Substitutions in a minibinder against ribosomal protein bS6

The starting design is a 78-residue minibinder that lays its second helix across the β-sheet of its target, small ribosomal subunit protein bS6, while its own strands meet a target helix. All structures here are computed, and every verdict on binding comes from a prediction rather than a measurement.

Target sequence: MRKYDGTYIFVGLAKDDNVDALLDKAQSEITRLNGVVVNTEVLGKRTFARPMNKKESGVYARIRFEMDPAKVNALRDRYLIMEDMFRVQLQVVDERREATLAEQAVKFKAREEARQAAAEAAAEAAEENDYDDAVESDSDDYAADEV

Starting design: GKVITLPMGFAFNPLEEAKQAIRETRREVREDGEEEHRIRFTDLTKDEIWDLMEYLQDENFYFKPDDEDGLVYVFVEA

This is the structural model for those sequences.
């Protein structure tokens, strides 16, 4: 048993394709070969702007699973014949790469939190100015503002 | 490994620039004698991420997209 990441690009046959049905199809092939799904993550959904193509949307997802390495080629072969599996990449999980990605995610989240705090402080300052306008706006200062 | 961050927001052709960066990084991995380098592409649109993913899958790279943050991480071996 070894850990794998499957990166999937699904395409829909119709507008009613949903993420869960596509994910269930992919996961079923893993469990059919005695694999164990560890984690499933939807990475994004795209609506195609292609008026000549009836396929209107696609989904990309990652499924992490454990499987006997001897069965991975059989899994890949099953995906190749499935029309809604536009692209599938199966790769061995590398714990060093995972640690690198986790470190980067923490670093960039900290930067985003600092940016959000600065934006909130700026909005609060603007709101305080608006609050003070109510005291002076109906007084005698209309002529001064019209310059 | 080395981490290379490349913002794609000013790219004229983001897909071709990403391909070029991957080729250059592969040469650097070889010259540095390392196992891999990592590229962090930023400021990608959803369409650009999709197109880049098609290329990365066809070329059998290890990668992770982040559609909400406009990112793609690519691990480049020699």

On the binder's helix, Trp50 and Met53 rest against target Ile9 and Tyr60, while Asp47 and Asp51 pair with target Arg46, and Asp58 with target Arg87. The following loop makes backbone hydrogen bonds to target Gln89 and Gln91. From the binder's fourth strand, Tyr73 and Phe75 cover Leu101 on the target helix.

1. What happens with Asp47→Met, Phe61→Leu and Phe75→Arg? The variant is predicted to bind worse than the start, which remains the current lead. Asp47 paired with target Arg46, the Phe61 backbone bonded to target Gln89, and Phe75 lay against target Arg97 and Leu101. The variant cannot be placed reliably, so repulsion between the new arginine and target Arg97 is only one possible cause.

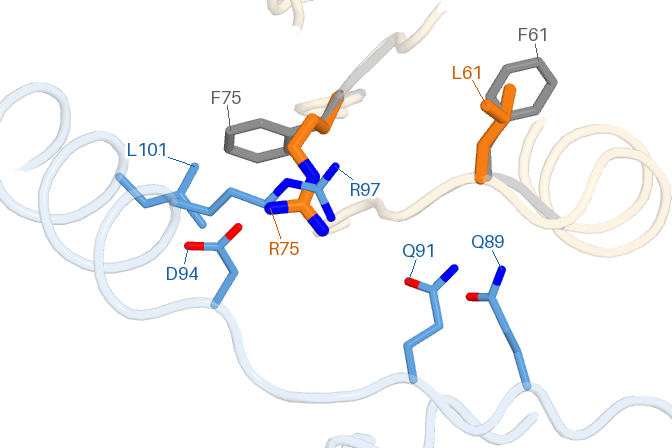
Phe75→Arg and Phe61→Leu overlaid on the earlier pose, with old side chains gray, new ones orange, and target residues including Gln89, Arg97 and Leu101 blue. Throughout, dashed lines are the polar contacts of just the one model drawn; only those that persist from model to model count as bonds in the text.

2. How do Arg40→Glu and Asp67→Ser fare? The calculation strongly favors them, and both enter the current lead. On the second strand, Arg40 leaned on target Phe108, whereas Glu40 hydrogen-bonds to target Gln104 and forms a salt bridge with target Arg111. Loop residue 67 trades contacts with target Gly44 and Tyr60 for a hydrogen bond to the target's Leu43 backbone. Better charge matching plausibly helps, though this round does not separate the substitutions.

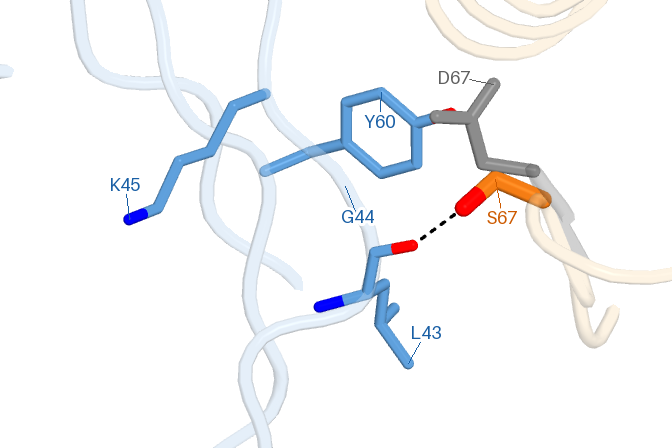
Asp67→Ser beside target Leu43, Gly44 and Tyr60.

3. What about Glu40→Gly with Tyr73→Ser? This pair is predicted to bind worse than the current lead. Glycine gives up the links to target Gln104 and Arg111, and serine only grazes target Leu101, where tyrosine covered both that residue and Gln104. Either loss could loosen the hold on the target helix.

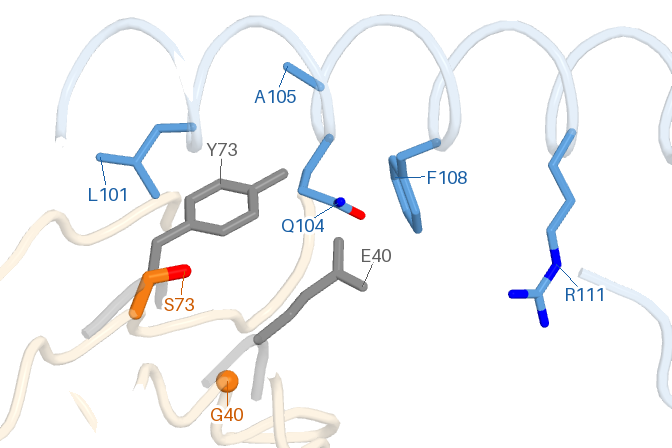
Tyr73→Ser and Glu40→Gly facing target Leu101, Gln104 and Arg111.

4. What follows from Trp50→Met, Pro65→Gly and Glu77→Trp? They are strongly disfavored by the calculation. Trp50 spread across target Ile9, Arg46 and Tyr60, Pro65 met target Leu43, and Glu77 paired with target Arg97. No dependable pose emerges, leaving it unclear whether the lost ring, the freer backbone or the missing charge matters most.

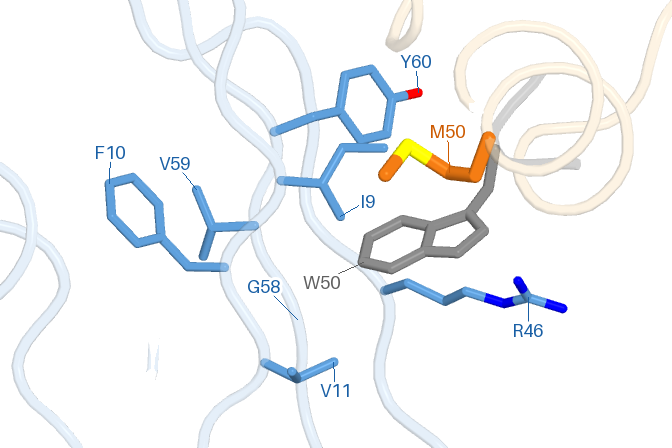
Trp50→Met overlaid on the earlier pose, near target Ile9, Arg46 and Tyr60.

5. What does Lys64→Trp do alone? Predicted binding is far worse. On the third strand, lysine touched target Leu101 and sat near the like charge of target Arg62. Tryptophan contacts both, but polar links to target Gln104, Arg87 and Asp94 disappear elsewhere. The bulky ring may shift the interface enough to outweigh any relief from repulsion.

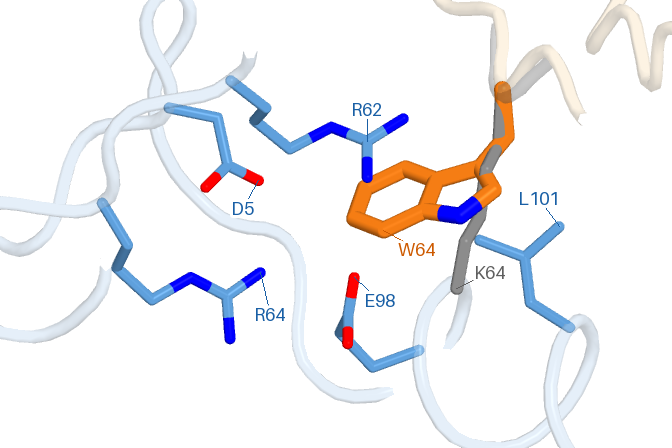
Lys64→Trp among target Asp5, Arg62, Glu98 and Leu101.

6. How does the design respond to Asp51→Thr and Phe75→Glu? It is predicted to bind far worse. Asp51 supplied a salt bridge to target Arg46, and Phe75 covered target Arg97 and Leu101. Removing that bridge and placing a charge beside a leucine could both be costly, but there is no trustworthy pose to confirm either.

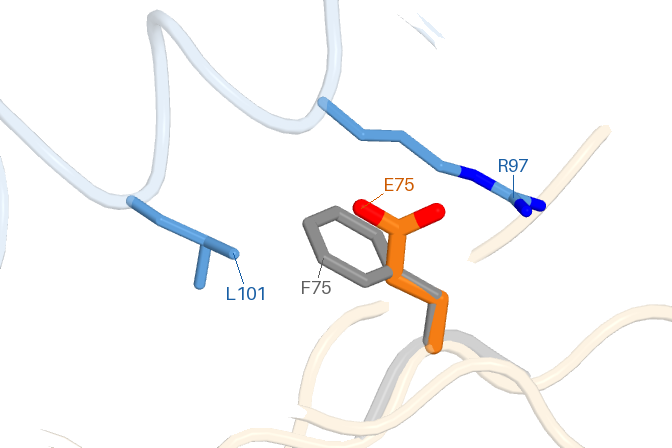
Phe75→Glu overlaid on the earlier pose, beside target Arg97 and Leu101.

7. Where do Thr5→Val, Asp51→Asn and Asp58→Tyr leave it? The calculation strongly disfavors the set. Binder position 5 makes no lasting target contact in either form. Asn51 keeps a hydrogen bond to target Arg46 in place of a salt bridge, and Tyr58 hardly reaches target Arg87, the aspartate's former partner. Neutralizing two acids that face arginines is the likeliest explanation.

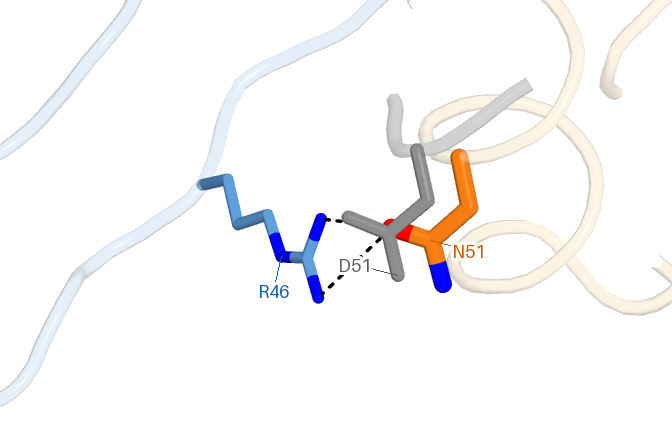
Asp51→Asn next to target Arg46.

8. What is the effect of Glu40→Lys? The variant is predicted to bind far worse. Lysine loses the salt bridge to target Arg111 and only brushes target Gln104, while binder Asp69 and Leu71 come away from target Phe108. As a lone substitution, it suggests that this part of the target helix prefers an acid opposite it.

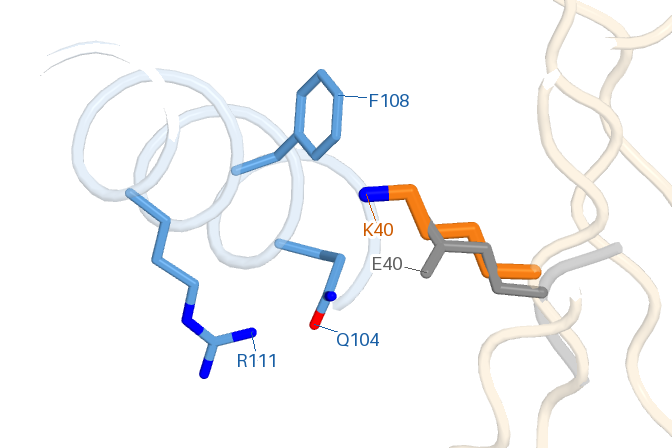
Glu40→Lys with target Gln104, Phe108 and Arg111.

9. How does Trp50→Phe compare? It is predicted to bind better and joins the current lead. The smaller ring keeps target Arg46 and Tyr60 but exchanges target Ile9, Gly58 and Val59 for Leu43 and Gly44. Binder Met53 also reaches that leucine, and the binder's Phe63 backbone bonds to target Arg62, although binder Asp47 and Glu54 lose salt bridges. The helix may settle more comfortably in this setting.

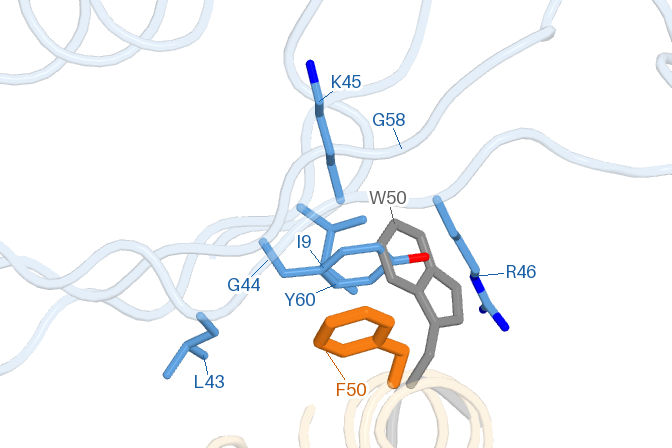
Trp50→Phe among target Ile9, Leu43, Arg46 and Tyr60.

10. What comes of Leu71→Gly? It is strongly disfavored by the calculation. Leucine on the fourth strand rested against target Phe108, and glycine has no side chain to offer. Binder Phe50 and Met53 also lose target Leu43. The nonpolar contact seems important, though glycine may additionally weaken the strand.

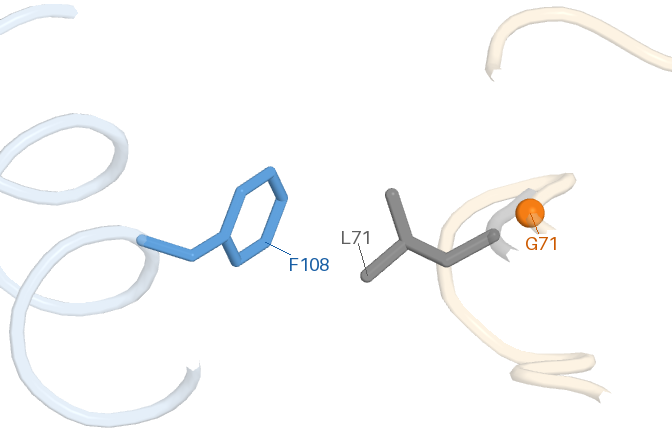
Leu71→Gly opposite target Phe108.

11. What do Gln57→Met, Lys64→Arg and Ser67→Pro do together? The calculation favors them, and all three are carried forward. Met57 gives up a hydrogen bond to the target's Thr7 backbone but packs more widely, adding target Tyr8, Arg87 and Val88. Binder Arg64 keeps lysine's salt bridge to target Glu98 and adds one to target Asp5, despite the target's nearby Arg62 and Arg64. Pro67 stays against target Leu43 without serine's hydrogen bond. No single substitution can be credited.

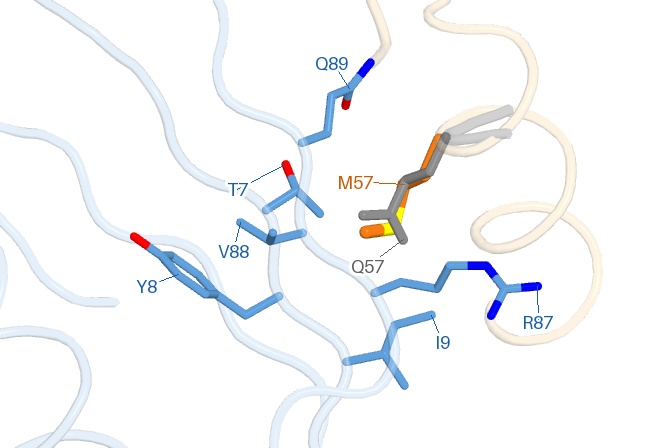
Gln57→Met against target Thr7, Tyr8, Ile9 and Arg87 through Gln89.

12. What about Met57→Thr with Asn60→Gln? Predicted binding is worse than for the current lead. Threonine retains only target Gln89 from methionine's broad patch. Loop residue Gln60 keeps the backbone bond to target Gln91 but loses the hydrogen bond to target Gln89. Thinner coverage of the sheet probably contributes.

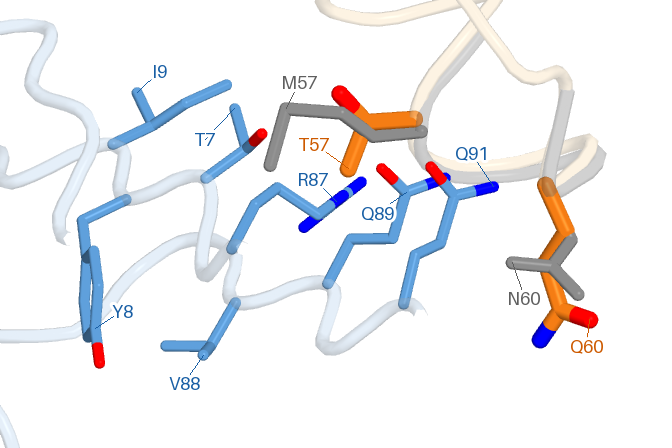
Met57→Thr and Asn60→Gln near target Ile9, Gln89 and Gln91.

13. How do Phe63→Leu and Phe75→Tyr turn out? The pair is disfavored by the calculation. Binder residue 63, on the third strand, only skims the target either way. Tyr75 preserves the packing against target Arg97 and Leu101 and adds a hydrogen bond to that arginine's backbone. With gains and losses elsewhere too, the contacts do not clearly explain the result.

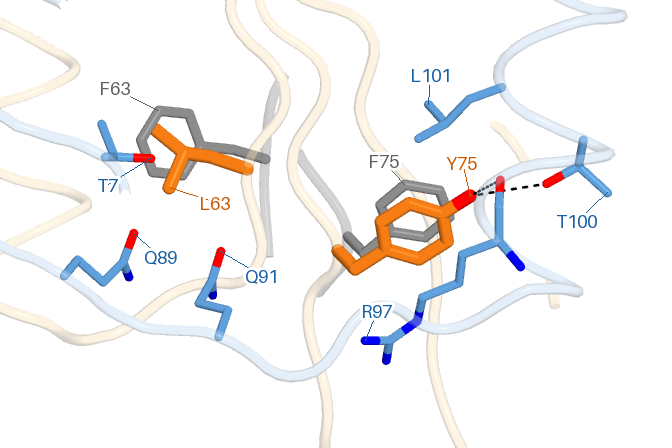
Phe75→Tyr and Phe63→Leu with target Thr7, Gln89, Arg97 and Leu101.

14. What happens with Glu36→Tyr and Asp47→Asn? Predicted binding is about the same, and the current lead stands. Loop residue 36 replaces its salt bridge to target Arg97 with packing, while residue 47 goes from a backbone hydrogen bond with target Arg46 to a light touch. Neither acid appears essential here, unless the effects cancel.

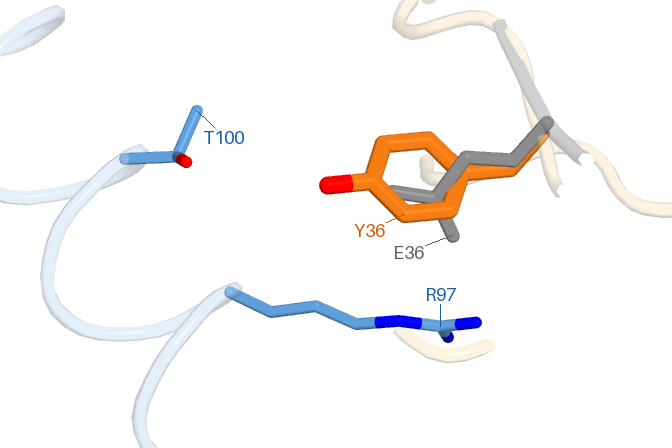
Epitope residues Arg97 and Thr100 of the target beside Glu36→Tyr.

15. How do Asn60→Asp and Asp69→Thr fare? The calculation is essentially indifferent, so neither is kept. Asp60 adds a hydrogen bond to target Gln91, while loop residue Thr69 stays on target Phe108 but loses the salt bridge to target Lys109. The gain and loss may offset each other.

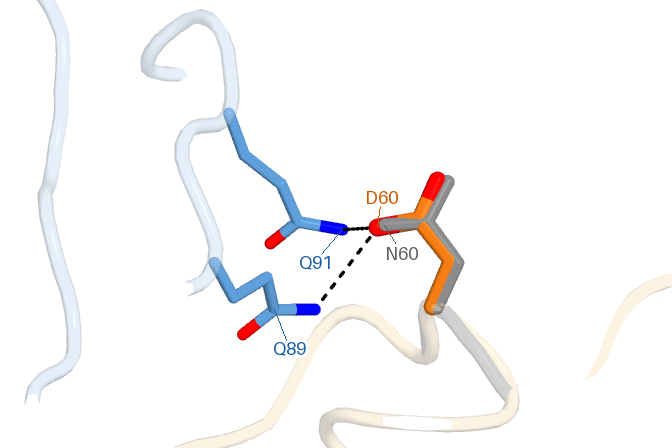
Asn60→Asp beside target Gln89 and Gln91.

16. What does Phe50→Trp do in this setting? It leaves predicted binding roughly unchanged, and Phe50 stays. Tryptophan now touches the same target residues as phenylalanine: Leu43, Gly44, Arg46 and Tyr60. The advantage in round 9 may therefore reflect how the ring sits in a given design more than its size.

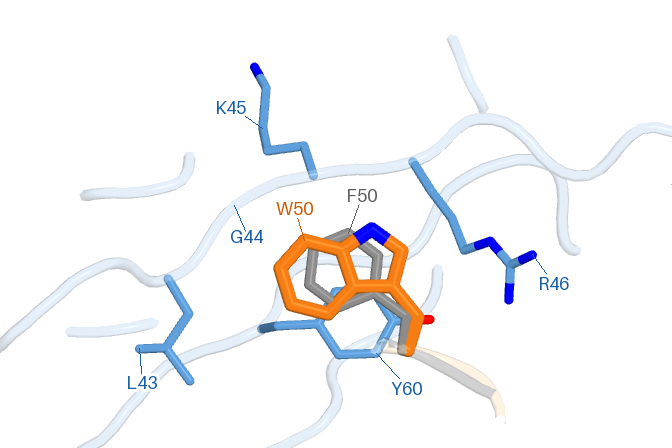
Phe50→Trp among target Leu43, Gly44, Arg46 and Tyr60.

17. What follows from Glu35→Lys, Tyr73→Met and Phe75→Ile? The variant is predicted to bind far worse. Loop residue 35 has no stable target contact before or after. Met73 keeps target Leu101 but loses Gln104, and Ile75 keeps target Arg97 but loses Leu101. Aromatic rings probably cover this helix more fully, though the substitutions cannot be weighed separately.

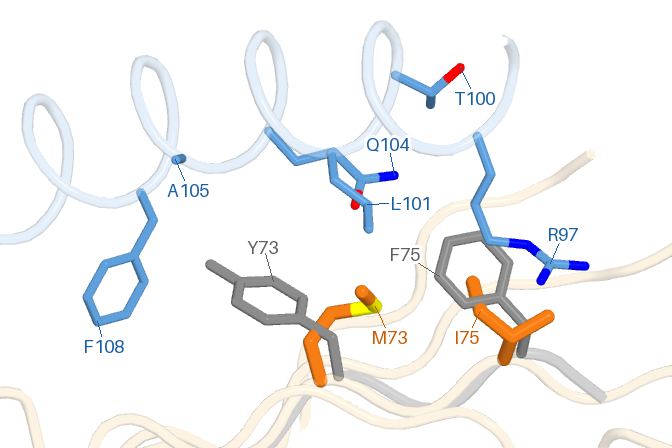
Tyr73→Met and Phe75→Ile facing target Arg97, Leu101 and Gln104.

18. What comes of Asn60→Tyr, Phe63→Gln and Leu71→Lys? The calculation strongly disfavors them. Asn60 bonded to target Gln89 and Gln91, Phe63 lightly touched target Thr7 and Gln89, and Leu71 met target Phe108. The variant's placement is too uncertain to show new contacts, but a cost for replacing the leucine would agree with round 10.

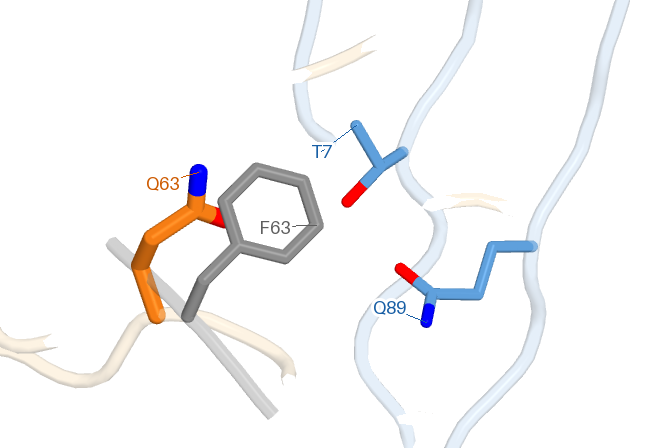
Phe63→Gln overlaid on the earlier pose, near target Thr7 and Gln89.

The best design overall comes from round 11 and is predicted to bind far better than the start. It carries Arg40→Glu, Trp50→Phe, Gln57→Met, Lys64→Arg and Asp67→Pro, the last by way of serine, and its interface is modelled with confidence.

Final design: GKVITLPMGFAFNPLEEAKQAIRETRREVREDGEEEHRIEFTDLTKDEIFDLMEYLMDENFYFRPDPEDGLVYVFVEA

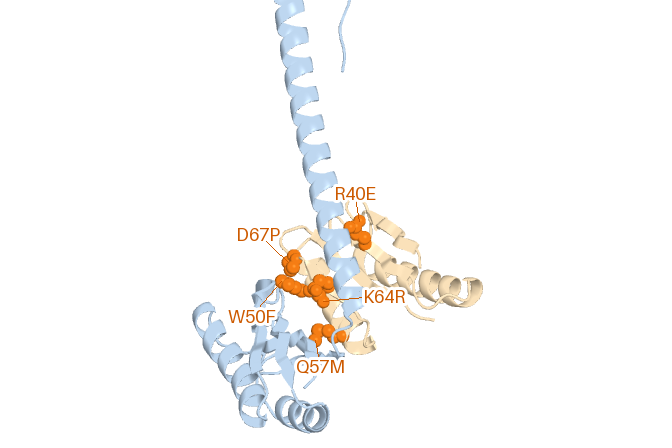
The final complex, with the target pale blue, the binder pale orange, and side chains that differ from the start as orange spheres.

Against the target's sheet, the predictions favor an aromatic ring at binder position 50, a long nonpolar side chain at 57, and acids at 51 and 58 facing target Arg46 and Arg87. The preferred design also holds target Gln89 and Gln91 through its backbone at 60 and 61, reaches target Asp5 and Glu98 with arginine at 64, and meets target Leu43 with prolines at 65 and 67. Along the target helix, they favor glutamate at binder position 40 opposite target Arg111, leucine at 71 against target Phe108, and aromatics at 73 and 75 over target Leu101.

The clearest things to avoid, each disfavored on its own, are lysine at binder position 40, tryptophan at 64 and glycine at 71. With less certainty, because the substitutions come in groups, the predictions also argue against neutralizing 51 and 58, shortening 57, or putting small, aliphatic or charged residues in place of the rings at 73 and 75.